Nanobody mutations against a Pseudonocardiaceae PH domain-containing protein

An arginine on a helix was the most distinctive residue of the site on this target, a PH domain-containing protein from Pseudonocardiaceae. The starting nanobody surrounded it with framework and CDR side chains, while CDR3 lay along a nearby target strand. All structures here were modelled, and every gain, loss or lack of change was estimated by computation rather than measured.

Target sequence: MRPDLEQRLAVIPRRLRARHGDDARRLDLMLAPDERVRAVTAGPLLGQGNALVVVTDRRILGAGPGWTTSVPYGQLSGVVADRRLVLLSTVTIHAAGRVWALRSPRQAADEFVAAVRQAAGLASPV

Starting nanobody: QVQLVESGGGLVQAGGSLRLSCAASGSISSTDIMGWYRQAPGKQRELVAAINSDGRTVYADSVKGRFTLSRDNAKNTVYLQMNSLKPEDTAVYYCNVDYTNGYWGQGTQVTVSS

The two are predicted to dock like this:
């Protein structure tokens, strides 16, 4: 497994890391040699079940059992994190007329949204 | 749309070999991942092996050194060579394309008798 993905996974709670080991290995196969991982989060994705989600310098990648998805930043229209509980946030991703909603640990969600906005060139919320 | 056609399952004695194949029809990009999962009765479906268009592979630890996954990009077909089969390899094997919506084959039974 490539070092940048492994390093980012280490900040995810151990139970989520263990759950998503196969997902991480499959996402590693999708990453280009010169693509860089900026952030990682994990949690239930509405309508898809538990997902591992990765921000790179090119796109957002997601994976769950038997599926992966790629959202290039050209398709992205917005990303926000809304606090729902003390420890959890909902990360909402708007892309290509679709909405993806992921429940994530709060700190990982904040880092994820910041990394997406920086990598995609999106301004801070006005 | 992607359709998956699996073949090659069956009954085999322990220590024997089987070769599974899975042909995908439809549009598959060079970033698509194809692979095999398996599910034994009462267990969760687990990854067996996956391969990308460049030929890089990952394997479950339980099958490393015994199973080999290969891919023919011209035919959009993957082959799982299963050697040194064990009774614990008994399961329904599902072909998968890791695409936005995920595409699964119907499953093929592999039964390894002791």

Numbering is sequential along each chain, with no antibody scheme applied, and the arginine was target R26. Each mutant was made from, and compared with, the template, meaning the best design up to that point. Mutations always refer to the binder.

Mutant 1. I33->T + D98->S changed CDR1 and CDR3. I33 had rested against target R26, L29 and M30, while D98 had formed a salt bridge with R26 and touched target W67 and T68. In this binder, the pair sharply reduced predicted binding. No reliable complex emerged, so neither mutation could be singled out, and the starting design remained the template.

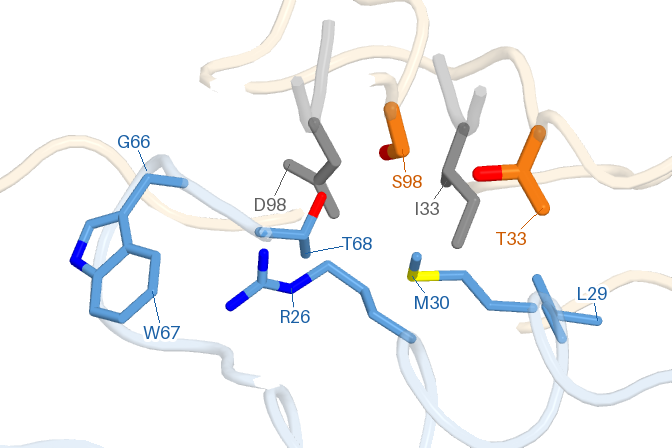
D98->S and I33->T near target R26, L29, M30, W67 and T68, with old side chains in gray, new ones in orange and target residues in blue. Each close-up shows one of several predicted models, with close polar atoms joined by dashes; only those that persist from model to model count as bonds in the text.

Mutant 2. R56->Y + D98->H replaced CDR2 R56, which lay against target L29 and hydrogen-bonded to its backbone, and the aspartate paired with target R26. The mutant was predicted to bind far less strongly than the template and could not be placed with confidence. Both new side chains were rings, which may have fitted poorly, but their effects were not separated.

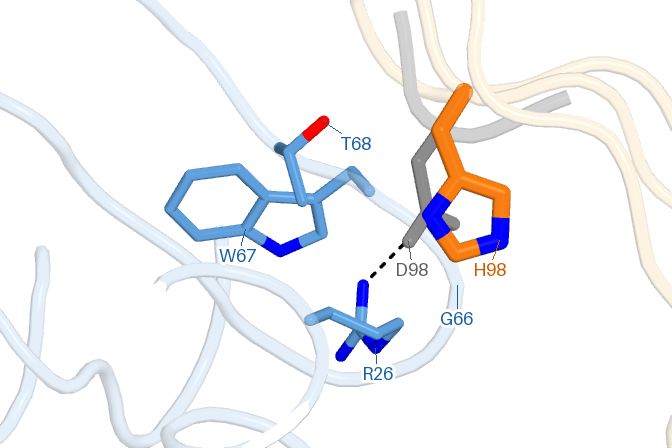
D98->H with target R26, G66, W67 and T68.

Mutant 3. I51->F + N101->Y altered a CDR2 residue that only grazed target L29 and a CDR3 residue that only grazed target W67. Binding was expected to be much weaker than the template's. The model gave no dependable arrangement, and such marginal original contacts did not explain the drop.

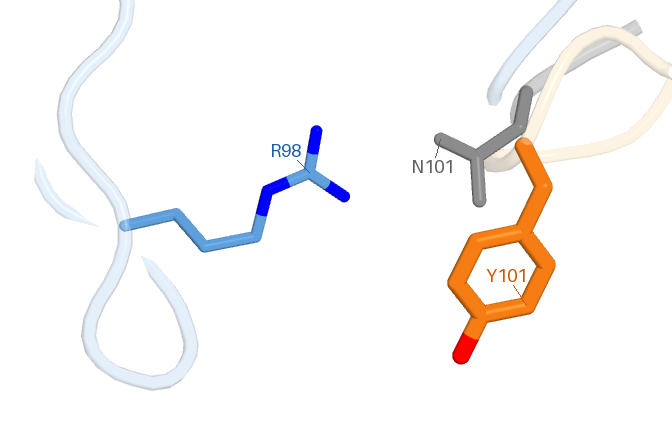
N101->Y with target R98.

Mutant 4. I51->L changed the isoleucine at the edge of target L29 by itself. It badly hurt predicted binding, again leaving no trustworthy complex. Leucine is the same size as isoleucine but branches farther from the backbone, so the cause may have been the way this position supported CDR2.

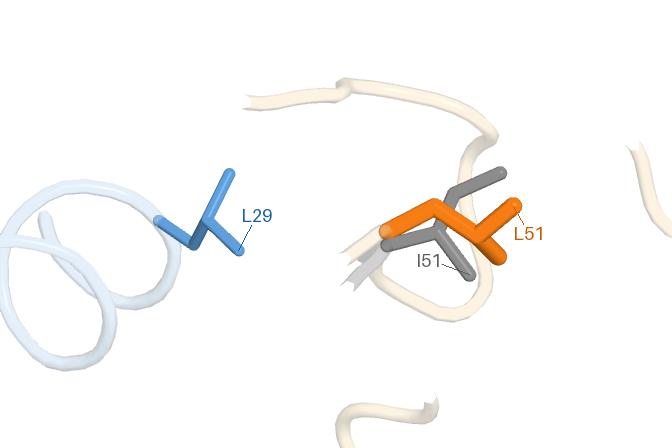
I51->L with target L29.

Mutant 5. D98->S, alone this time, replaced the salt-bridge partner of target R26. In this binder, it boosted predicted binding, and the mutant became the template. S98 hydrogen-bonded to R26, stayed against target W67 and T68, and added a hydrogen bond from its backbone to T68. Framework Y37 also settled against R26. A smaller polar residue probably let CDR3 sit better on the strand while still engaging the arginine. The loss in mutant 1 therefore pointed to I33->T or to the combination.

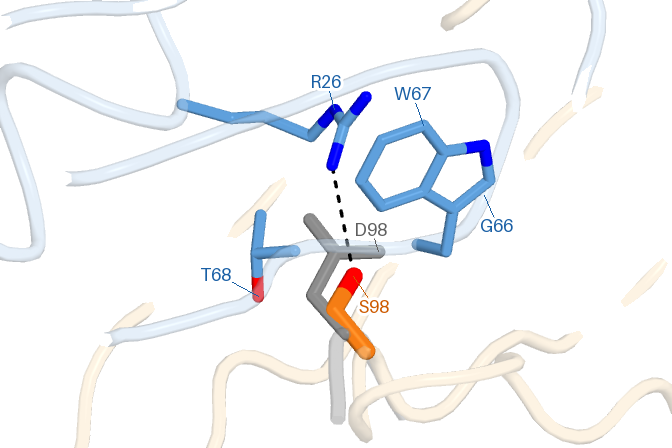
D98->S with target R26, G66, W67 and T68.

Mutant 6. T31->D + V58->N changed a CDR1 residue with no lasting target contact and a CDR2 valine lying against target R25 and L29. The mutant was predicted to bind more strongly than the template, and both mutations were carried forward. N58 kept the valine's contacts and added hydrogen bonds to the R25 backbone and to target D28, while the backbone of binder Y59 also bonded to R25. D31 only brushed target M30. The amide seemed the likelier contributor, since it could reach polar groups that valine could not use, but neither mutation was tested alone.

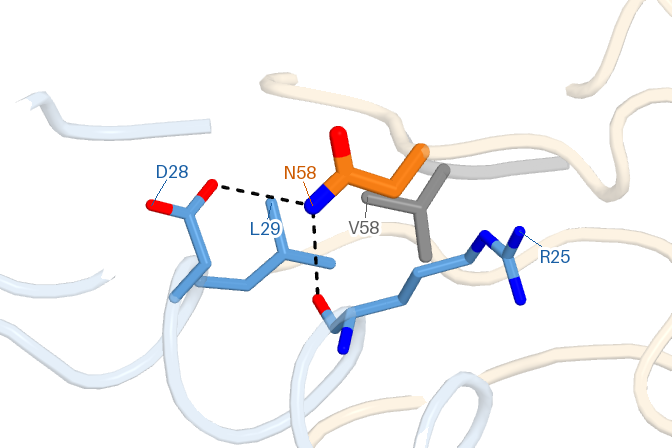
V58->N with target R25, D28 and L29.

Mutant 7. Y99->P replaced a CDR3 tyrosine that, in this template, made only faint contact with target G66, W67 and T68. Binding was expected to be weaker than the template's, and the mutation was dropped. P99 formed a backbone-to-backbone hydrogen bond with T68, but binder Y37 lost its bond to the G66 backbone. Proline's rigid ring may have constrained the loop unfavorably.

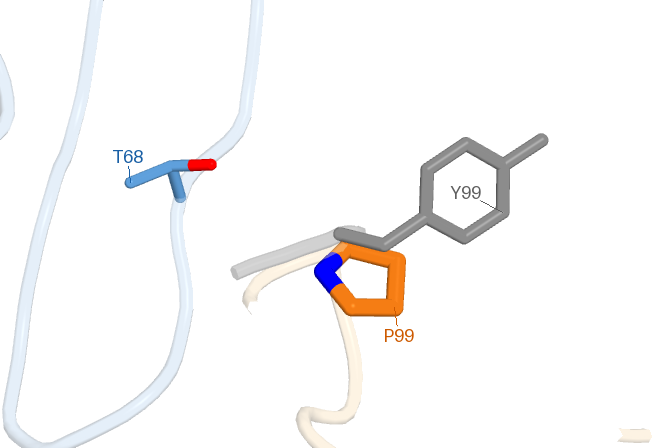
Y99->P with target T68.

Mutant 8. N58->Y + S98->L removed the asparagine bonded to target R25 and D28 and the serine bonded to target R26 and T68. The pair severely hurt predicted binding, and no convincing complex was found. Larger, more hydrophobic side chains plausibly suited these polar spots poorly, although either could have been responsible.

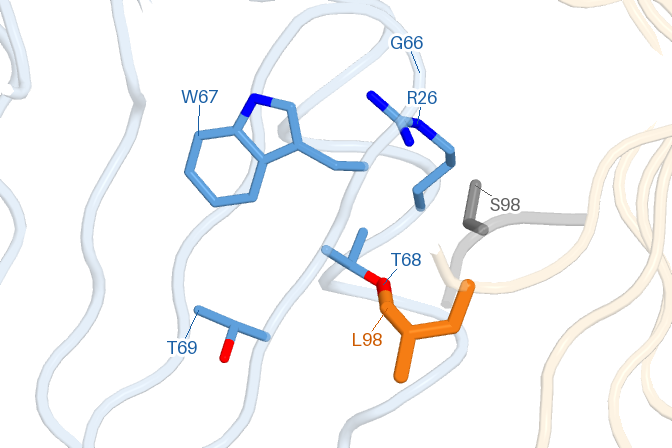
S98->L with target R26, G66, W67, T68 and T69.

Mutant 9. A50->I enlarged a CDR2 residue that sat against target R26. In this binder, it left predicted binding essentially unaltered and was not kept. I50 reached target R25 and L29 as well, but binder I33 and Y37 no longer rested against R26, and Y37 lost its bond to the target G66 backbone. The extra bulk apparently traded existing contacts for new ones.

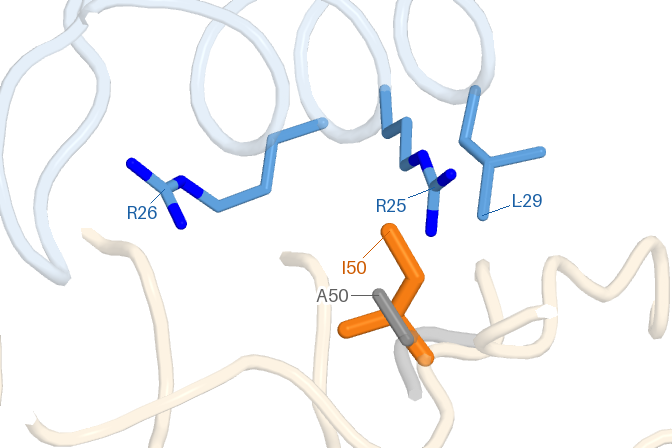
A50->I with target R25, R26 and L29.

Mutant 10. D31->F + Y59->F changed the aspartate that skimmed target M30 and the CDR2 tyrosine whose backbone bonded to target R25. The mutant was predicted to bind about as strongly as the template, which stayed in place. F31 found no steady partner, F59 hardly reached R25, and binder Y37 again lost its bond to target G66. Neither original side chain appeared essential.

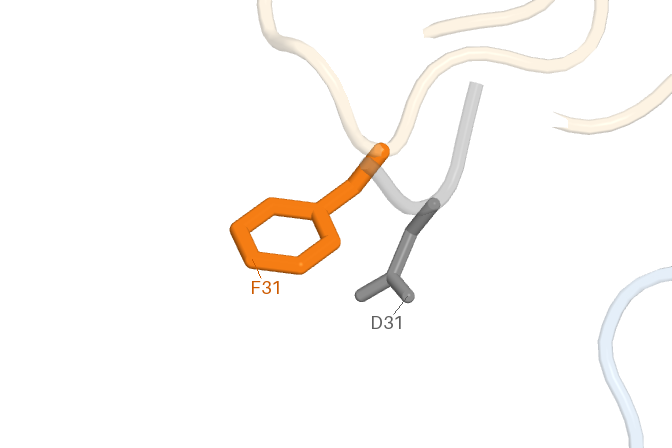
D31->F, with no target residue near enough to be drawn.

Mutant 11. Y99->S returned to the tyrosine loosely touching target G66, W67 and T68. Binding was expected to be stronger than the template's, and this mutant took its place. S99 paired backbone to backbone with T68, and binder T100 gained a hydrogen bond to target T69, although binder D61 lost a salt bridge with target R25. Proline had made the same kind of T68 bond, so that bond alone was not the explanation. A small, flexible residue probably let the neighboring backbone line up with the strand.

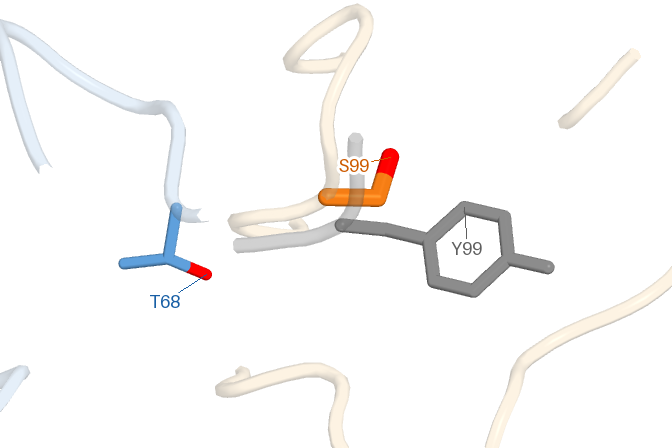
Y99->S with target T68.

Mutant 12. D54->Y + T100->M changed a CDR2 residue without steady target contact and the CDR3 threonine bonded to target T69 and the T68 backbone. The pair made little difference to predicted binding and was not adopted. Y54 stayed clear of the target, while M100 kept the backbone bond and exchanged the T69 bond for contact with target W100. The backbone of binder L47 gained a bond to target R25, but binder N58 lost its bonds to R25 and target D28. These gains and losses may have cancelled.

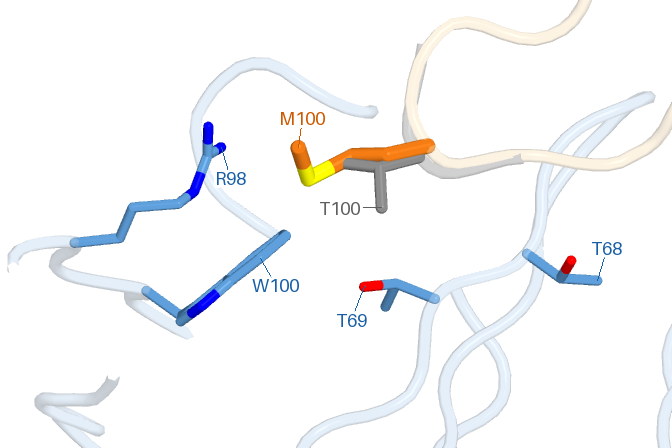
T100->M with target T68, T69, R98 and W100.

Mutant 13. N58->D + N96->R replaced the asparagine bonded to target D28 and the R25 backbone, along with a CDR3 asparagine that lay against target G66 and bonded to its backbone. In this binder, the pair greatly reduced predicted binding, leaving no credible complex. Aspartate would face the like charge of D28 and could not donate the amide's hydrogen bonds, while arginine might crowd G66. Either explanation remained possible.

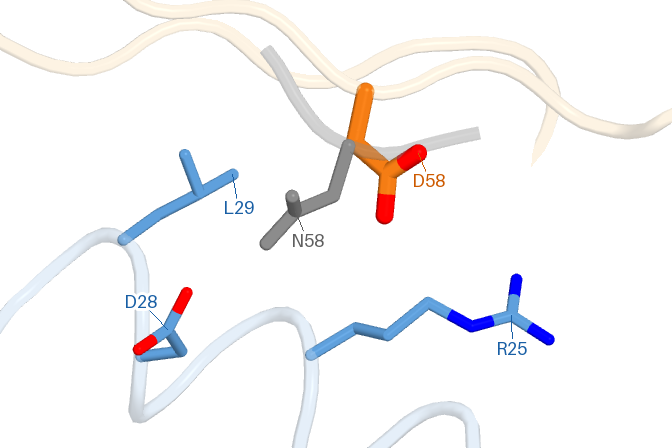
N58->D with target R25, D28 and L29.

Mutant 14. D54->Y was tried alone, at a position with no persistent target contact. The mutant was predicted to bind about as strongly as the template and was not kept. The tyrosine also found no partner, which probably explained the indifference. Binder N58 lost its bond to target D28 without evident cost.

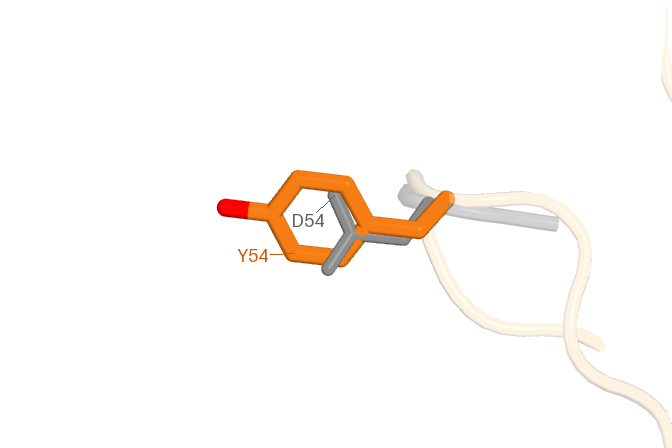
D54->Y, with no target residue within drawing range.

Mutant 15. N101->F changed a CDR3 residue that by then had no steady contact with the target. Binding was expected to be on par with the template's, so the template stood. F101 made no lasting contact either. This tolerance of a ring, together with mutant 4, suggested that position 51 had been the trouble in mutant 3.

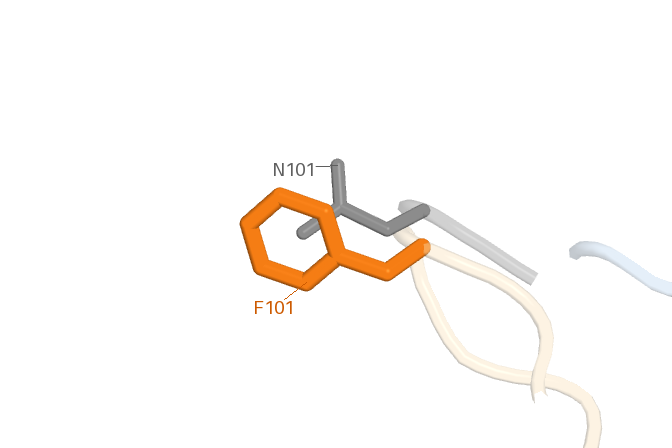
N101->F, with no target residue close by to draw.

Mutant 16. I33->S + N52->I replaced the isoleucine lying on target R26, L29 and M30 and the CDR2 asparagine that touched L29 and bonded to its backbone. The pair did not appreciably change predicted binding and was not carried forward. S33 hydrogen-bonded to R26 through both backbone and side chain, while I52 kept only nonpolar contact with L29. Binder N96 and A50 also engaged R26 and Y37 met target G66, but S98 lost its backbone bond to target T68. Polar and nonpolar contacts seemed to have been rebalanced, and why threonine at 33 had fared differently in mutant 1 remained unclear.

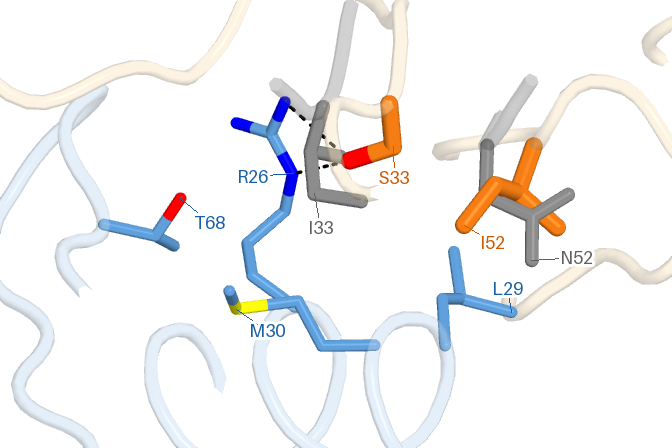
I33->S and N52->I with target R26, L29, M30 and T68.

Mutant 17. I51->V shortened the isoleucine that just reached target L29. In this binder, it had little effect on predicted binding, and the template was retained. V51 touched L29 just as lightly. Valine shares isoleucine's branching next to the backbone, which leucine and phenylalanine lack, so that shape may have mattered for supporting CDR2, although the larger residues were tried on an earlier template.

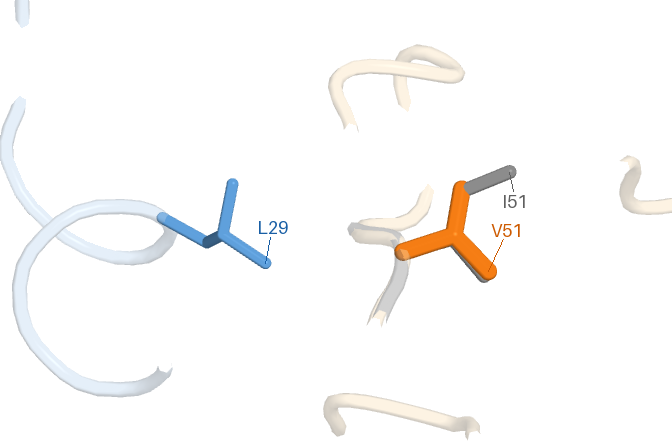
I51->V with target L29.

The best design overall was mutant 11, carrying T31->D + V58->N + D98->S + Y99->S. It was predicted to bind far better than the starting nanobody, with moderate confidence in the modelled interface. In its final model, D31 also formed a salt bridge with target R59.

Final nanobody: QVQLVESGGGLVQAGGSLRLSCAASGSISSDDIMGWYRQAPGKQRELVAAINSDGRTNYADSVKGRFTLSRDNAKNTVYLQMNSLKPEDTAVYYCNVSSTNGYWGQGTQVTVSS

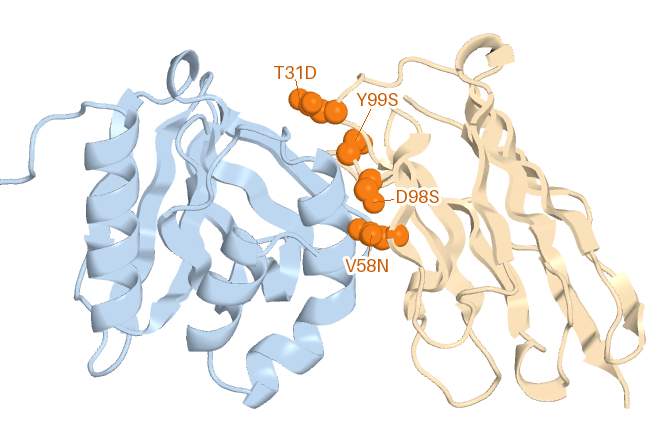
The whole final complex, with the target in pale blue, the binder in pale orange and side chains that differ from the start as orange spheres.

The predictions favored a binder that held both the target helix around R26 and the stretch from G66 to T69. On the helix, binder Y37 hydrogen-bonded to target R26, and I33 and L47 supplied nonpolar contact. Binder N52 and R56 bonded to the backbone of target L29, and a neutral amide at binder 58 suited target R25 and D28. Toward the strand, binder N96 and W104 covered target G66. Small polar side chains were favored at binder 98 and 99, with serine beating aspartate at 98 despite the lost salt bridge, and the backbone from 98 to 100 bonded to target T68.

The predictions disfavored proline at binder 99 and leucine at 51, where isoleucine or valine served. Bulky residues at 56, 58, 96 or 98, aspartate at 58, threonine at 33 and phenylalanine at 51 appeared only in double mutants that fared badly, so they called for caution without being individually implicated. Added bulk at binder 31, 50, 54, 100 or 101 brought no predicted gain.